# Substitutions in a minibinder against a DUF2161 domain-containing phosphodiesterase

The target is a DUF2161 domain-containing phosphodiesterase.

Target sequence: MKESDLYLPLKGFLENEGYRVKGEVQKCDVVAVRAPETPLVVELKLTLNLDVLLQAVERLAVADRVYIGVPKSYKALSKKRKRVVKLLRMLGLGLLVIDPAPPGRVEVLLDPGPYQPRPSKRKRQRLLNEFERREGDPNLGGTATRKGIMTSYRQRALAIARFLEASGPTRAALVAKQLQDPKVRDIMYRNVYGWFERRGKGVYGLSPRGKAELPAWQKPENRHDET

Starting binder: SSQEEKRRLFRKLKRFLKSVFRWIGLIDDDDYNDFFGSSSFNDDNGEISERQLNAMEEVAERLYNRLRRYIEGYDRFRRLFSDIYS

Modelled complex:
Amino acid sequence: MKESDLYLPLKGFLENEGYRVKGEVQKCDVVAVRAPETPLVVELKLTLNLDVLLQAVERLAVADRVYIGVPKSYKALSKKRKRVVKLLRMLGLGLLVIDPAPPGRVEVLLDPGPYQPRPSKRKRQRLLNEFERREGDPNLGGTATRKGIMTSYRQRALAIARFLEASGPTRAALVAKQLQDPKVRDIMYRNVYGWFERRGKGVYGLSPRGKAELPAWQKPENRHDET
Amino acid sequence: SSQEEKRRLFRKLKRFLKSVFRWIGLIDDDDYNDFFGSSSFNDDNGEISERQLNAMEEVAERLYNRLRRYIEGYDRFRRLFSDIYS
């Protein structure tokens, strides 16, 4: 069985639902359009692995509804259906099971969650913000790295910097209490990004570098994650 | 960034993703290599691409954001996720 054996059954199913369907559009296996809705994308794969998950999540940058389509003969799915569905739900992906045997049947095991305009717009805005920051800092030395995706460590460092911007120099213990984060002292002491400055015993403030760099992270859309 | 930094980030991301997939019961020791096998994302003699890292970071971020709503999952994975960039 080839991945291409899944296309025509899926196309027929989607056309019966009112979609116009094309294959292999801008590296997407299947693109389906039904105005006024945003495009629907399906990635056709014979099996699930990390590579499939990565490709599907990349499609979320251009489509709000992304499905993975696998054949009915994919045995691992029948053994681990609940676990696969749980994973895909957490990723915001849908799942289709396609039986290419005549008459060609498609079962929808999971629809993506409701469109979350802020998450999609937030991801695009976050990418653009990192792009803009990279342009403003491309020549400041080879060691300055701007990673576009916020991490837990960087998010915690930013929360500390914002607190110090608003409150002025503050004892690390108080900052840790207010942010409910026991790692605050370690983050400020290590000072990985150069944002902090010691002002006395256990007292930290925002450094000149922190003041200069913090506005690039203050955009409202970029600040808020889903609950 | 240097290829060494990319490899270190890749290993930390893979460690986090593996831990999540094992926690859900999606993979075990028998199918580990098949699930995490290299793919079309690698460039230049199997070197780790920024495209692959960005996709892995997006997957990790989505999983972490969902897991932080579970007390047990949040505590377990908070430490692993924070370690990716520390």
């Amino acid at each position: 069985m080839k991945e291409s054996d899944l296309y025509l059954p899926l196309k027929g199913f989607l056309e019966n639902e009112g979609y116009r369907v094309k294959g292999e559009v801008q590296k997407c296996d299947v693109v389906a359009v039904r105005a006024p809705e945003t495009p629907l994308v399906v990635e056709l794969k014979l099996t699930l692995n990390l590579d499939v998950l990565l490709q599907a999540v990349e499609r979320l940058a251009v489509a709000d509804r992304v499905y993975i389509g696998v054949p009915k003969s994919y045995k691992a799915l029948s053994k681990k259906r609940k676990r696969v569905v749980k994973l895909l739900r957490m990723l915001g992906l849908g799942l289709l099971v396609i039986d290419p045997a005549p008459p060609g049947r498609v079962e929808v095991l999971l629809d993506p969650g409701p469109y979350q305009p802020r998450p999609s717009k937030r991801k695009r805005q976050r990418l653009l913000n990192e792009f803009e920051r990279r342009e403003g800092d491309p020549n400041l030395g080879g060691t300055a790295t701007r990673k576009g995706i916020m991490t837990s460590y960087r998010q915690r460092a930013l929360a500390i910097a914002r607190f110090l911007e608003a409150s002025g120099p503050t004892r690390a213990a108080l900052v840790a209490k207010q942010l409910q984060d026991p790692k605050v002292r370690d983050i400020m002491y290590r000072n990985v990004y150069g944002w902090f400055e010691r002002r006395g015993k256990g007292v930290y403030g925002l450094s000149p570098r922190g003041k200069a760099e913090l506005p690039a992270w203050q955009k409202p859309e970029n600040r808020h994650d889903e609950t | 960034s240097s290829q060494e930094e990319k490899r270190r980030l890749f290993r930390k991301l893979k460690r986090f993703l593996k831990s999540v997939f094992r926690w859900i019961g999606l993979i075990d020791d028998d199918d580990y290599n098949d699930f995490f096998g290299s793919s079309s994302f690698n460039d230049d003699n199997g070197e780790i691409s920024e495209r692959q890292l960005n996709a892995m970071e997006e997957v990790a971020e989505r999983l972490y954001n969902r897991l932080r709503r579970y007390i047990e999952g949040y505590d377990r994975f908070r430490r692993l996720f924070s370690d990716i960039y520390s």

Every effect described here rests on a structure prediction model's assessment of the interface, so structures and outcomes alike are computed, not measured.

## D31N/Y74R/R78D

Binder loop residue D31 forms a salt bridge with target K80, while Y74 and R78, in binder helix 4, make no lasting contact. The variant is predicted to boost binding and becomes the baseline. N31 only grazes K80, and binder W23 gains contact with target K86. That salt bridge seems dispensable, but the contacts do not clearly explain the gain.

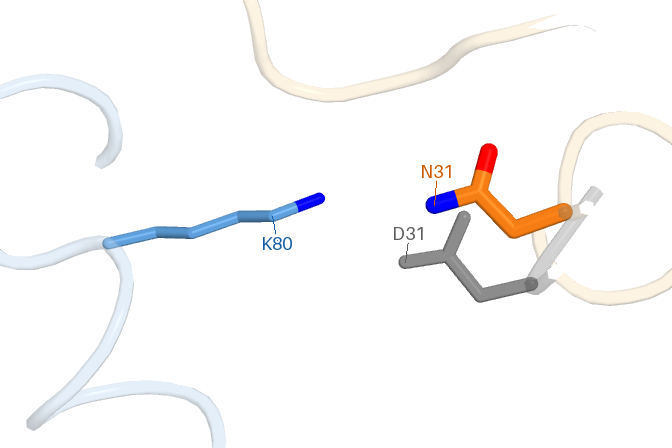
D31N beside target K80, with the old side chain gray, the new one orange and the target blue. Here and below, any dashes link polar atoms that lie close in one sampled model; only those that persist from model to model count as bonds in the text.

## L26Y/F36Y

Binder loop residue L26 hydrogen-bonds through its backbone to target K80, and F36, in helix 2, rests on target L50. The calculation strongly disfavors the pair. Both tyrosines keep those contacts and Y26 adds target V84 and L87, but the binder shifts and loses some helix 1 packing. Extra bulk or a poorly accommodated hydroxyl may be responsible.

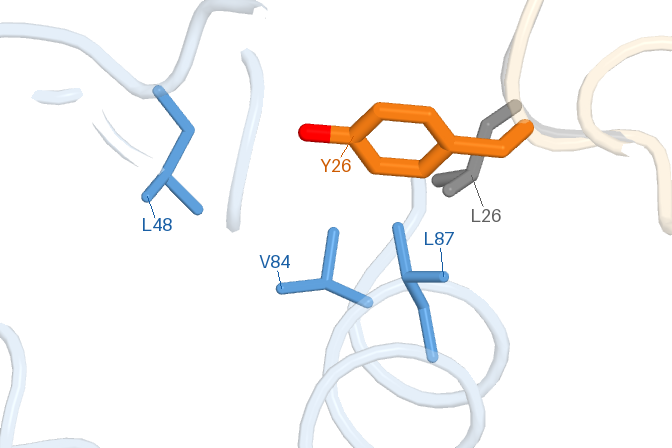
L26Y near target L48, V84 and L87, with the old binder superposed on the new pose.

## F36L/S39H/V59A

Binder F36 touches target L50, loop residue S39 hydrogen-bonds to target D51, and V59, in helix 3, nestles among target L54, V57 and L91. Together the substitutions are predicted to diminish binding. The pose moves, H39 disengages, and L36 and A59 scarcely reach their partners. Smaller side chains probably leave this hydrophobic surface poorly covered.

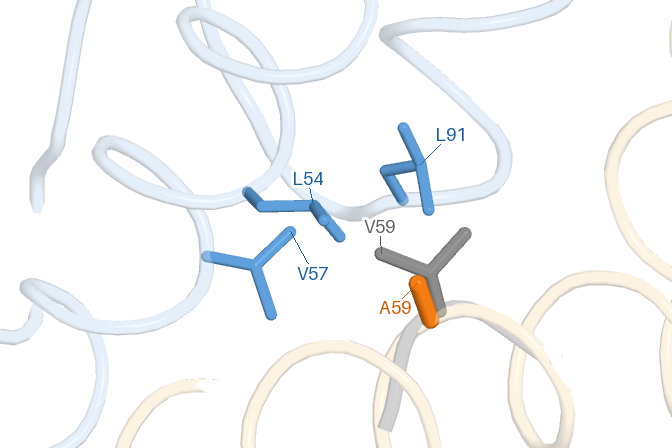
V59A near target L54, V57 and L91, with the old binder superposed.

## R66H/I71Q

In binder helix 3, R66 lies against target M90; loop residue I71 has no stable partner. This variant is favored by the calculation and is carried forward. H66 keeps the M90 contact, Q71 stays off the target, and helix 1 loses some packing, so the contacts leave the gain unexplained.

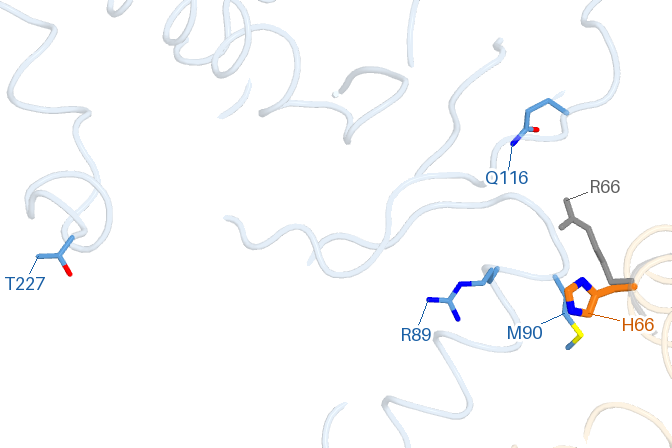
R66H near target R89, M90 and Q116.

## F21H/E58H

Binder F21, in helix 1, contacts target L87, and binder E58, in helix 3, contacts target V57. The two histidines are predicted to be harmful. Both contacts survive, but polar histidine is plausibly a poorer partner for leucine than phenylalanine is.

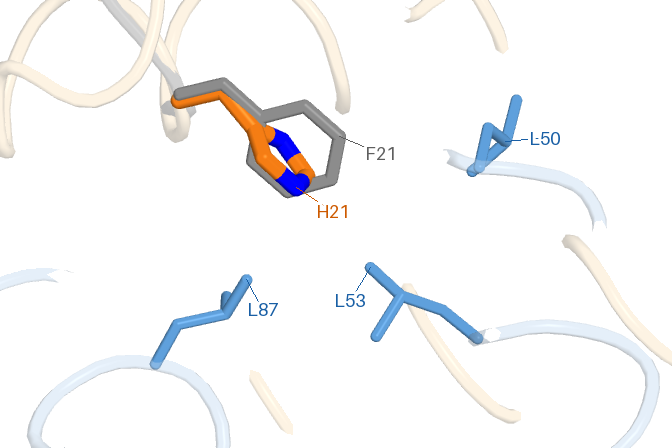
F21H near target L50, L53 and L87.

## E58I/L63Y

Along binder helix 3, E58 meets target V57, and L63 sits among target L87, M90 and L91. Predicted binding is sharply diminished, and the model cannot place the binder reliably. Tyrosine may be too large and polar for the leucine's niche, though I58 could also contribute.

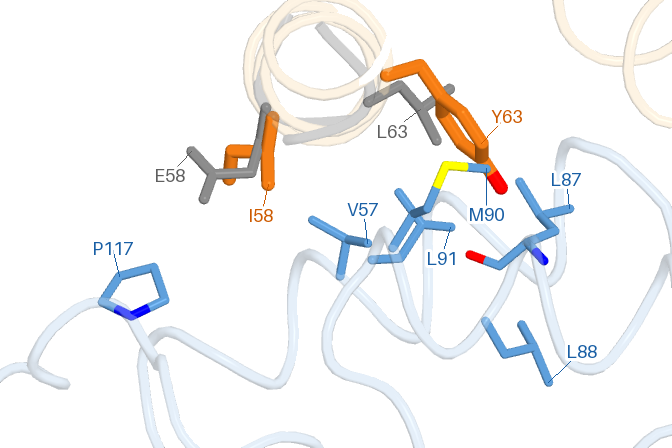
L63Y and E58I overlaid on the earlier pose, near target V57, L87, M90 and L91.

## W23Y/L26Y

Binder W23, in helix 1, now has no regular partner, while L26 keeps its backbone bond to target K80. The pair is predicted to be harmless but brings no gain, so the baseline stands. Y23 stays unengaged; Y26 adds hydrogen bonds to target Y74 and the L48 backbone and packs against target R83, V84 and L87. Tyrosine can therefore fit here, which casts suspicion on F36Y in the earlier pair, although the backgrounds differ.

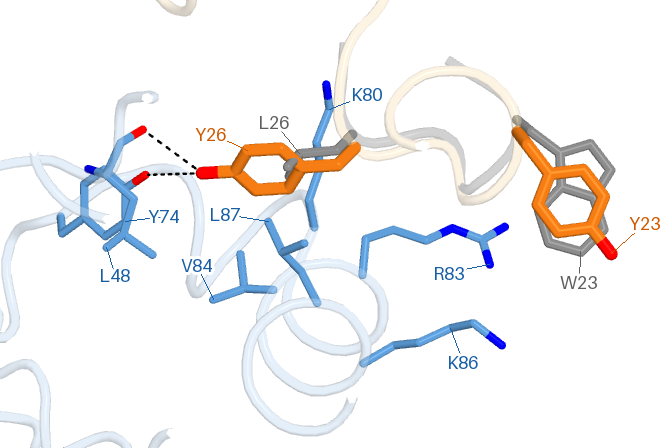
L26Y and W23Y near target L48, Y74, K80, R83, V84, K86 and L87.

## F21W/S40D/R51E

Binder F21 touches target L87, loop residue S40 hydrogen-bonds to target D51, and R51, in helix 3, forms a salt bridge with target E58. The combination is predicted to be very harmful. W21 reaches target L50, L53 and L87, but D40 and E51 now face acidic residues. Charge repulsion likely outweighs any added packing.

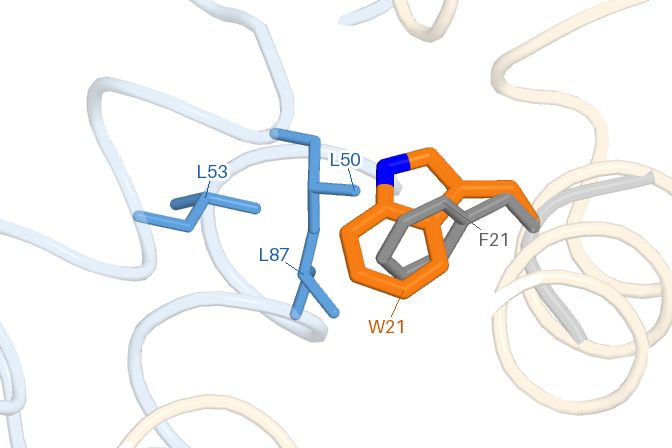
F21W near target L50, L53 and L87, with the old binder superposed.

## R51E/R62L/L67Q

In binder helix 3, R51 pairs with target E58, R62 lies on target L91 and hydrogen-bonds to its backbone, and L67 brushes target M90. The variant is heavily disfavored by the calculation, and no trustworthy placement emerges. R51E is common to this loss and the previous one, which suggests repulsion from target E58 without isolating it.

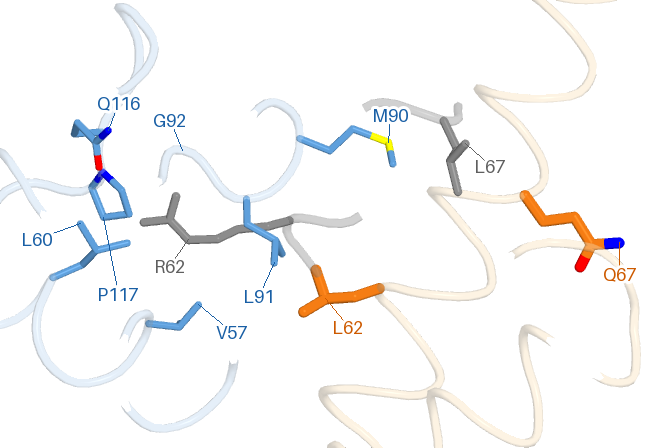
R62L and L67Q overlaid on the earlier pose, near target L60, M90 and L91.

## S1M/L26V

S1, at the binder's N-terminus, is unengaged, and L26 offers its backbone to target K80. These substitutions are predicted to be helpful and enter the baseline. V26 keeps the bond and packs against target R83 and L87, while binder F21 and I24 regain target L53 and R83, respectively. Since M1 stays free, the compact valine seating the loop better is the likelier explanation.

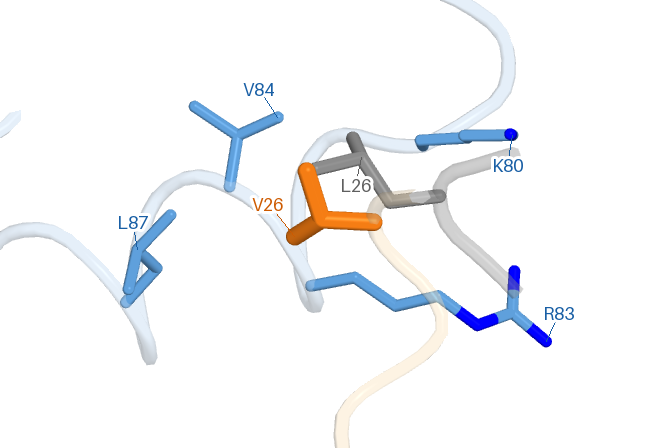
L26V near target K80, R83, V84 and L87.

## F35N/R62L

Binder F35, in helix 2, covers target L48, N49, L50 and L53 and shares a backbone hydrogen bond with L50. Binder R62 engages target L91 and Y115. Replacing both is predicted to diminish binding. In a shifted pose, N35 merely skims L48 and N49, and L62 keeps only its packing on L91. Lost aromatic coverage and lost hydrogen bonds could both matter.

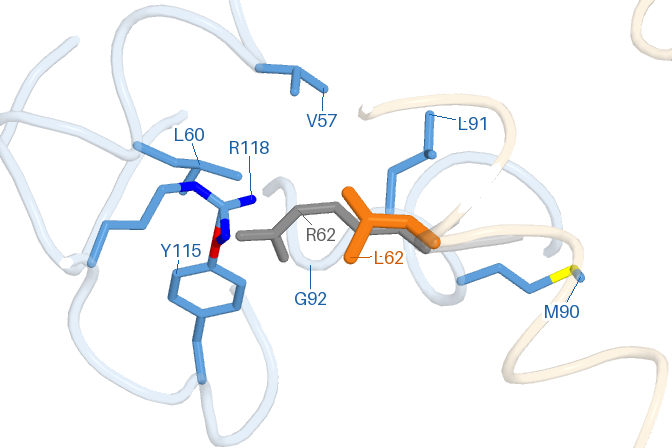
R62L near target L60, L91 and Y115.

## N65A/E72D

N65, in binder helix 3, hydrogen-bonds to target Y115 and touches target R118; loop residue E72 has no consistent contact. The calculation is indifferent, and neither substitution is kept. Neither new residue engages the target, so the N65 contacts appear to contribute little.

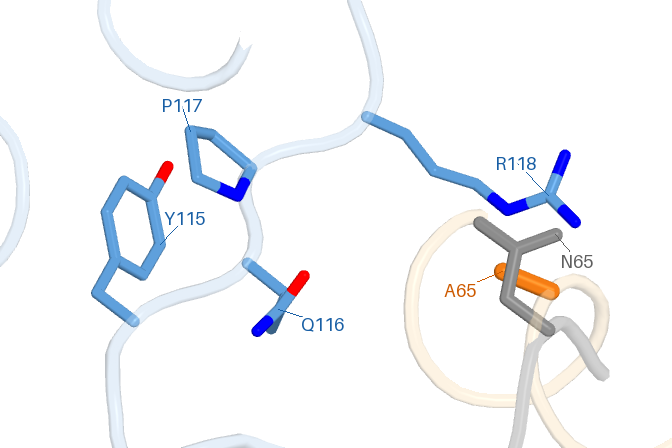
N65A near target Y115 and R118.

## N33E/N65E

N33, in binder helix 2, is unengaged, while N65 contacts target Y115 and R118. Predicted binding is essentially unchanged, and the baseline stays. E33 remains free, and E65 trades the old contacts for a salt bridge with target R122, again suggesting a tolerant position.

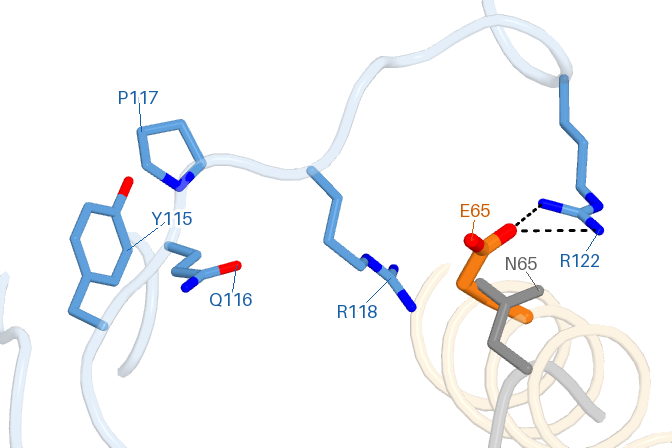
N65E near target Y115, R118 and R122.

## I24L/L67Y/R68Y

Binder I24, in helix 1, contacts target R83, L87 and M90. In helix 3, L67 touches target M90, and R68 sits near the like-charged target R118. The calculation strongly disfavors this set. The binder shifts, L24 loses R83, both tyrosines are disengaged, and binder V26 loses its bond to target K80. Disturbed packing apparently costs more than removing the repulsion returns.

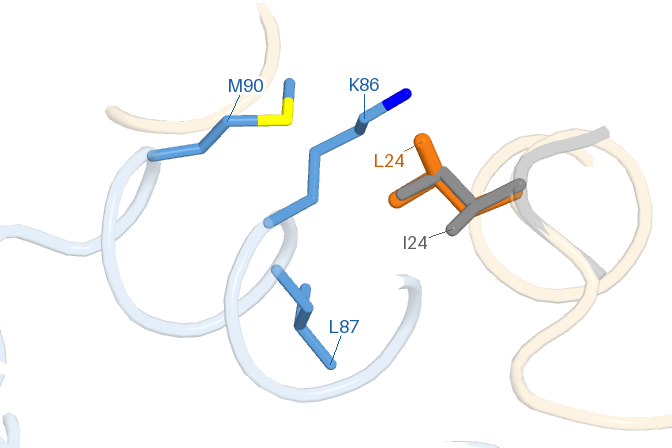
I24L near target K86, L87 and M90, with the old binder superposed.

## F21G/F41M/L67A

Binder F21 spans target L50, L53 and L87, loop residue F41 covers target D51, L54, Q55 and E58, and binder L67 meets target M90. The variant is predicted to be harmful. None of the replacements holds a contact, so lost nonpolar packing is the probable cause.

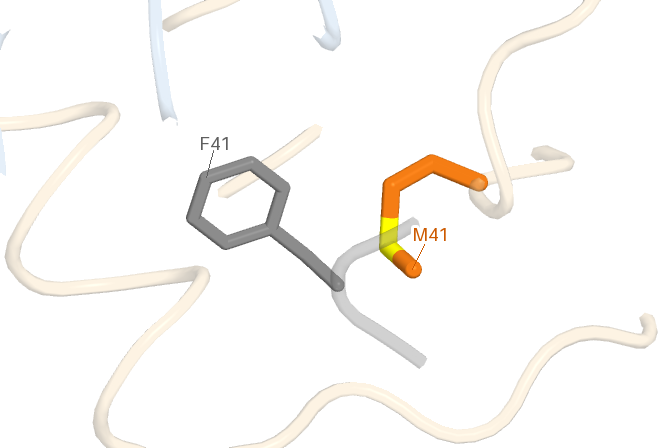
F41M with the old binder superposed and no target residue close enough to draw.

## F21V/L67Y

Binder F21 again starts against target L50, L53 and L87, and binder L67 against target M90. The pair is disfavored by the calculation. The pose shifts, with Y67 still on M90 but V21 reaching only L87. Valine is probably too short to bridge the leucines.

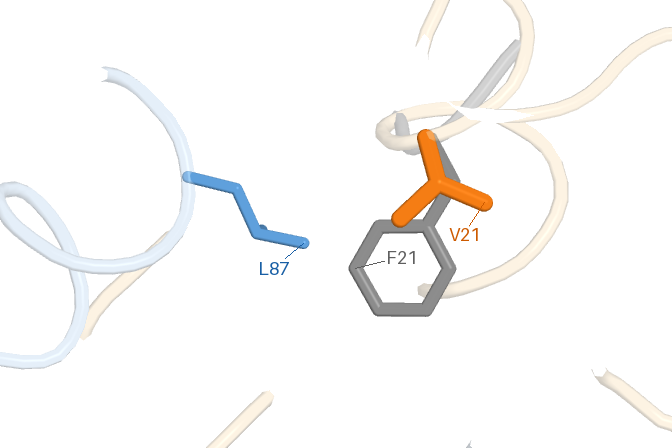
F21V near target L87, with the old binder superposed.

## The resulting design

The best design carries S1M/L26V/D31N/R66H/I71Q/Y74R/R78D. It is predicted to bind far better than the start, with a confidently modelled interface.

Final binder: MSQEEKRRLFRKLKRFLKSVFRWIGVIDDDNYNDFFGSSSFNDDNGEISERQLNAMEEVAERLYNHLRRYQEGRDRFDRLFSDIYS

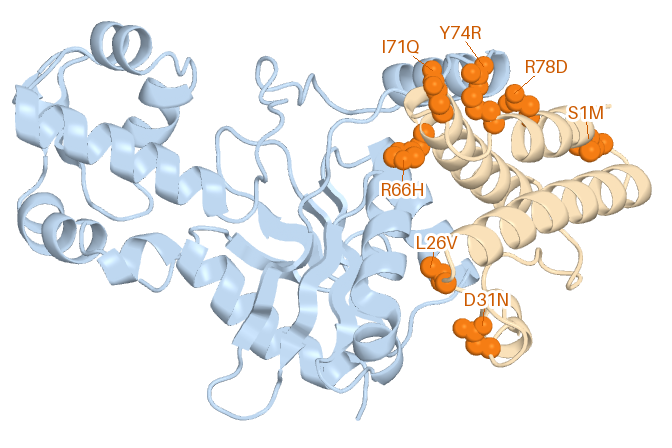
The final complex, with the target pale blue, the binder pale orange and the substituted side chains as orange spheres.

## What this target wants

The predictions favor close nonpolar coverage of two target helices, one bearing L50, L53, L54 and V57, the other L87, M90 and L91. The binder supplies it with phenylalanines at 21, 35, 36 and 41 and aliphatic side chains at I24, V26, V59 and L63. Because the substitutions come in groups, preferences at single positions remain inferences.

Around that patch, the favored design pairs binder R51 with target E58, R62 with the target L91 backbone, and neutral S40 with target D51 and Q55. Binder D28 and the V26 backbone engage target K80. Binder position 65 appears free to vary.

The calculations argue against acidic residues facing target D51 or E58, against shrinking the central hydrophobic side chains, and against adding polarity at binder positions 21, 35, 36 or 63.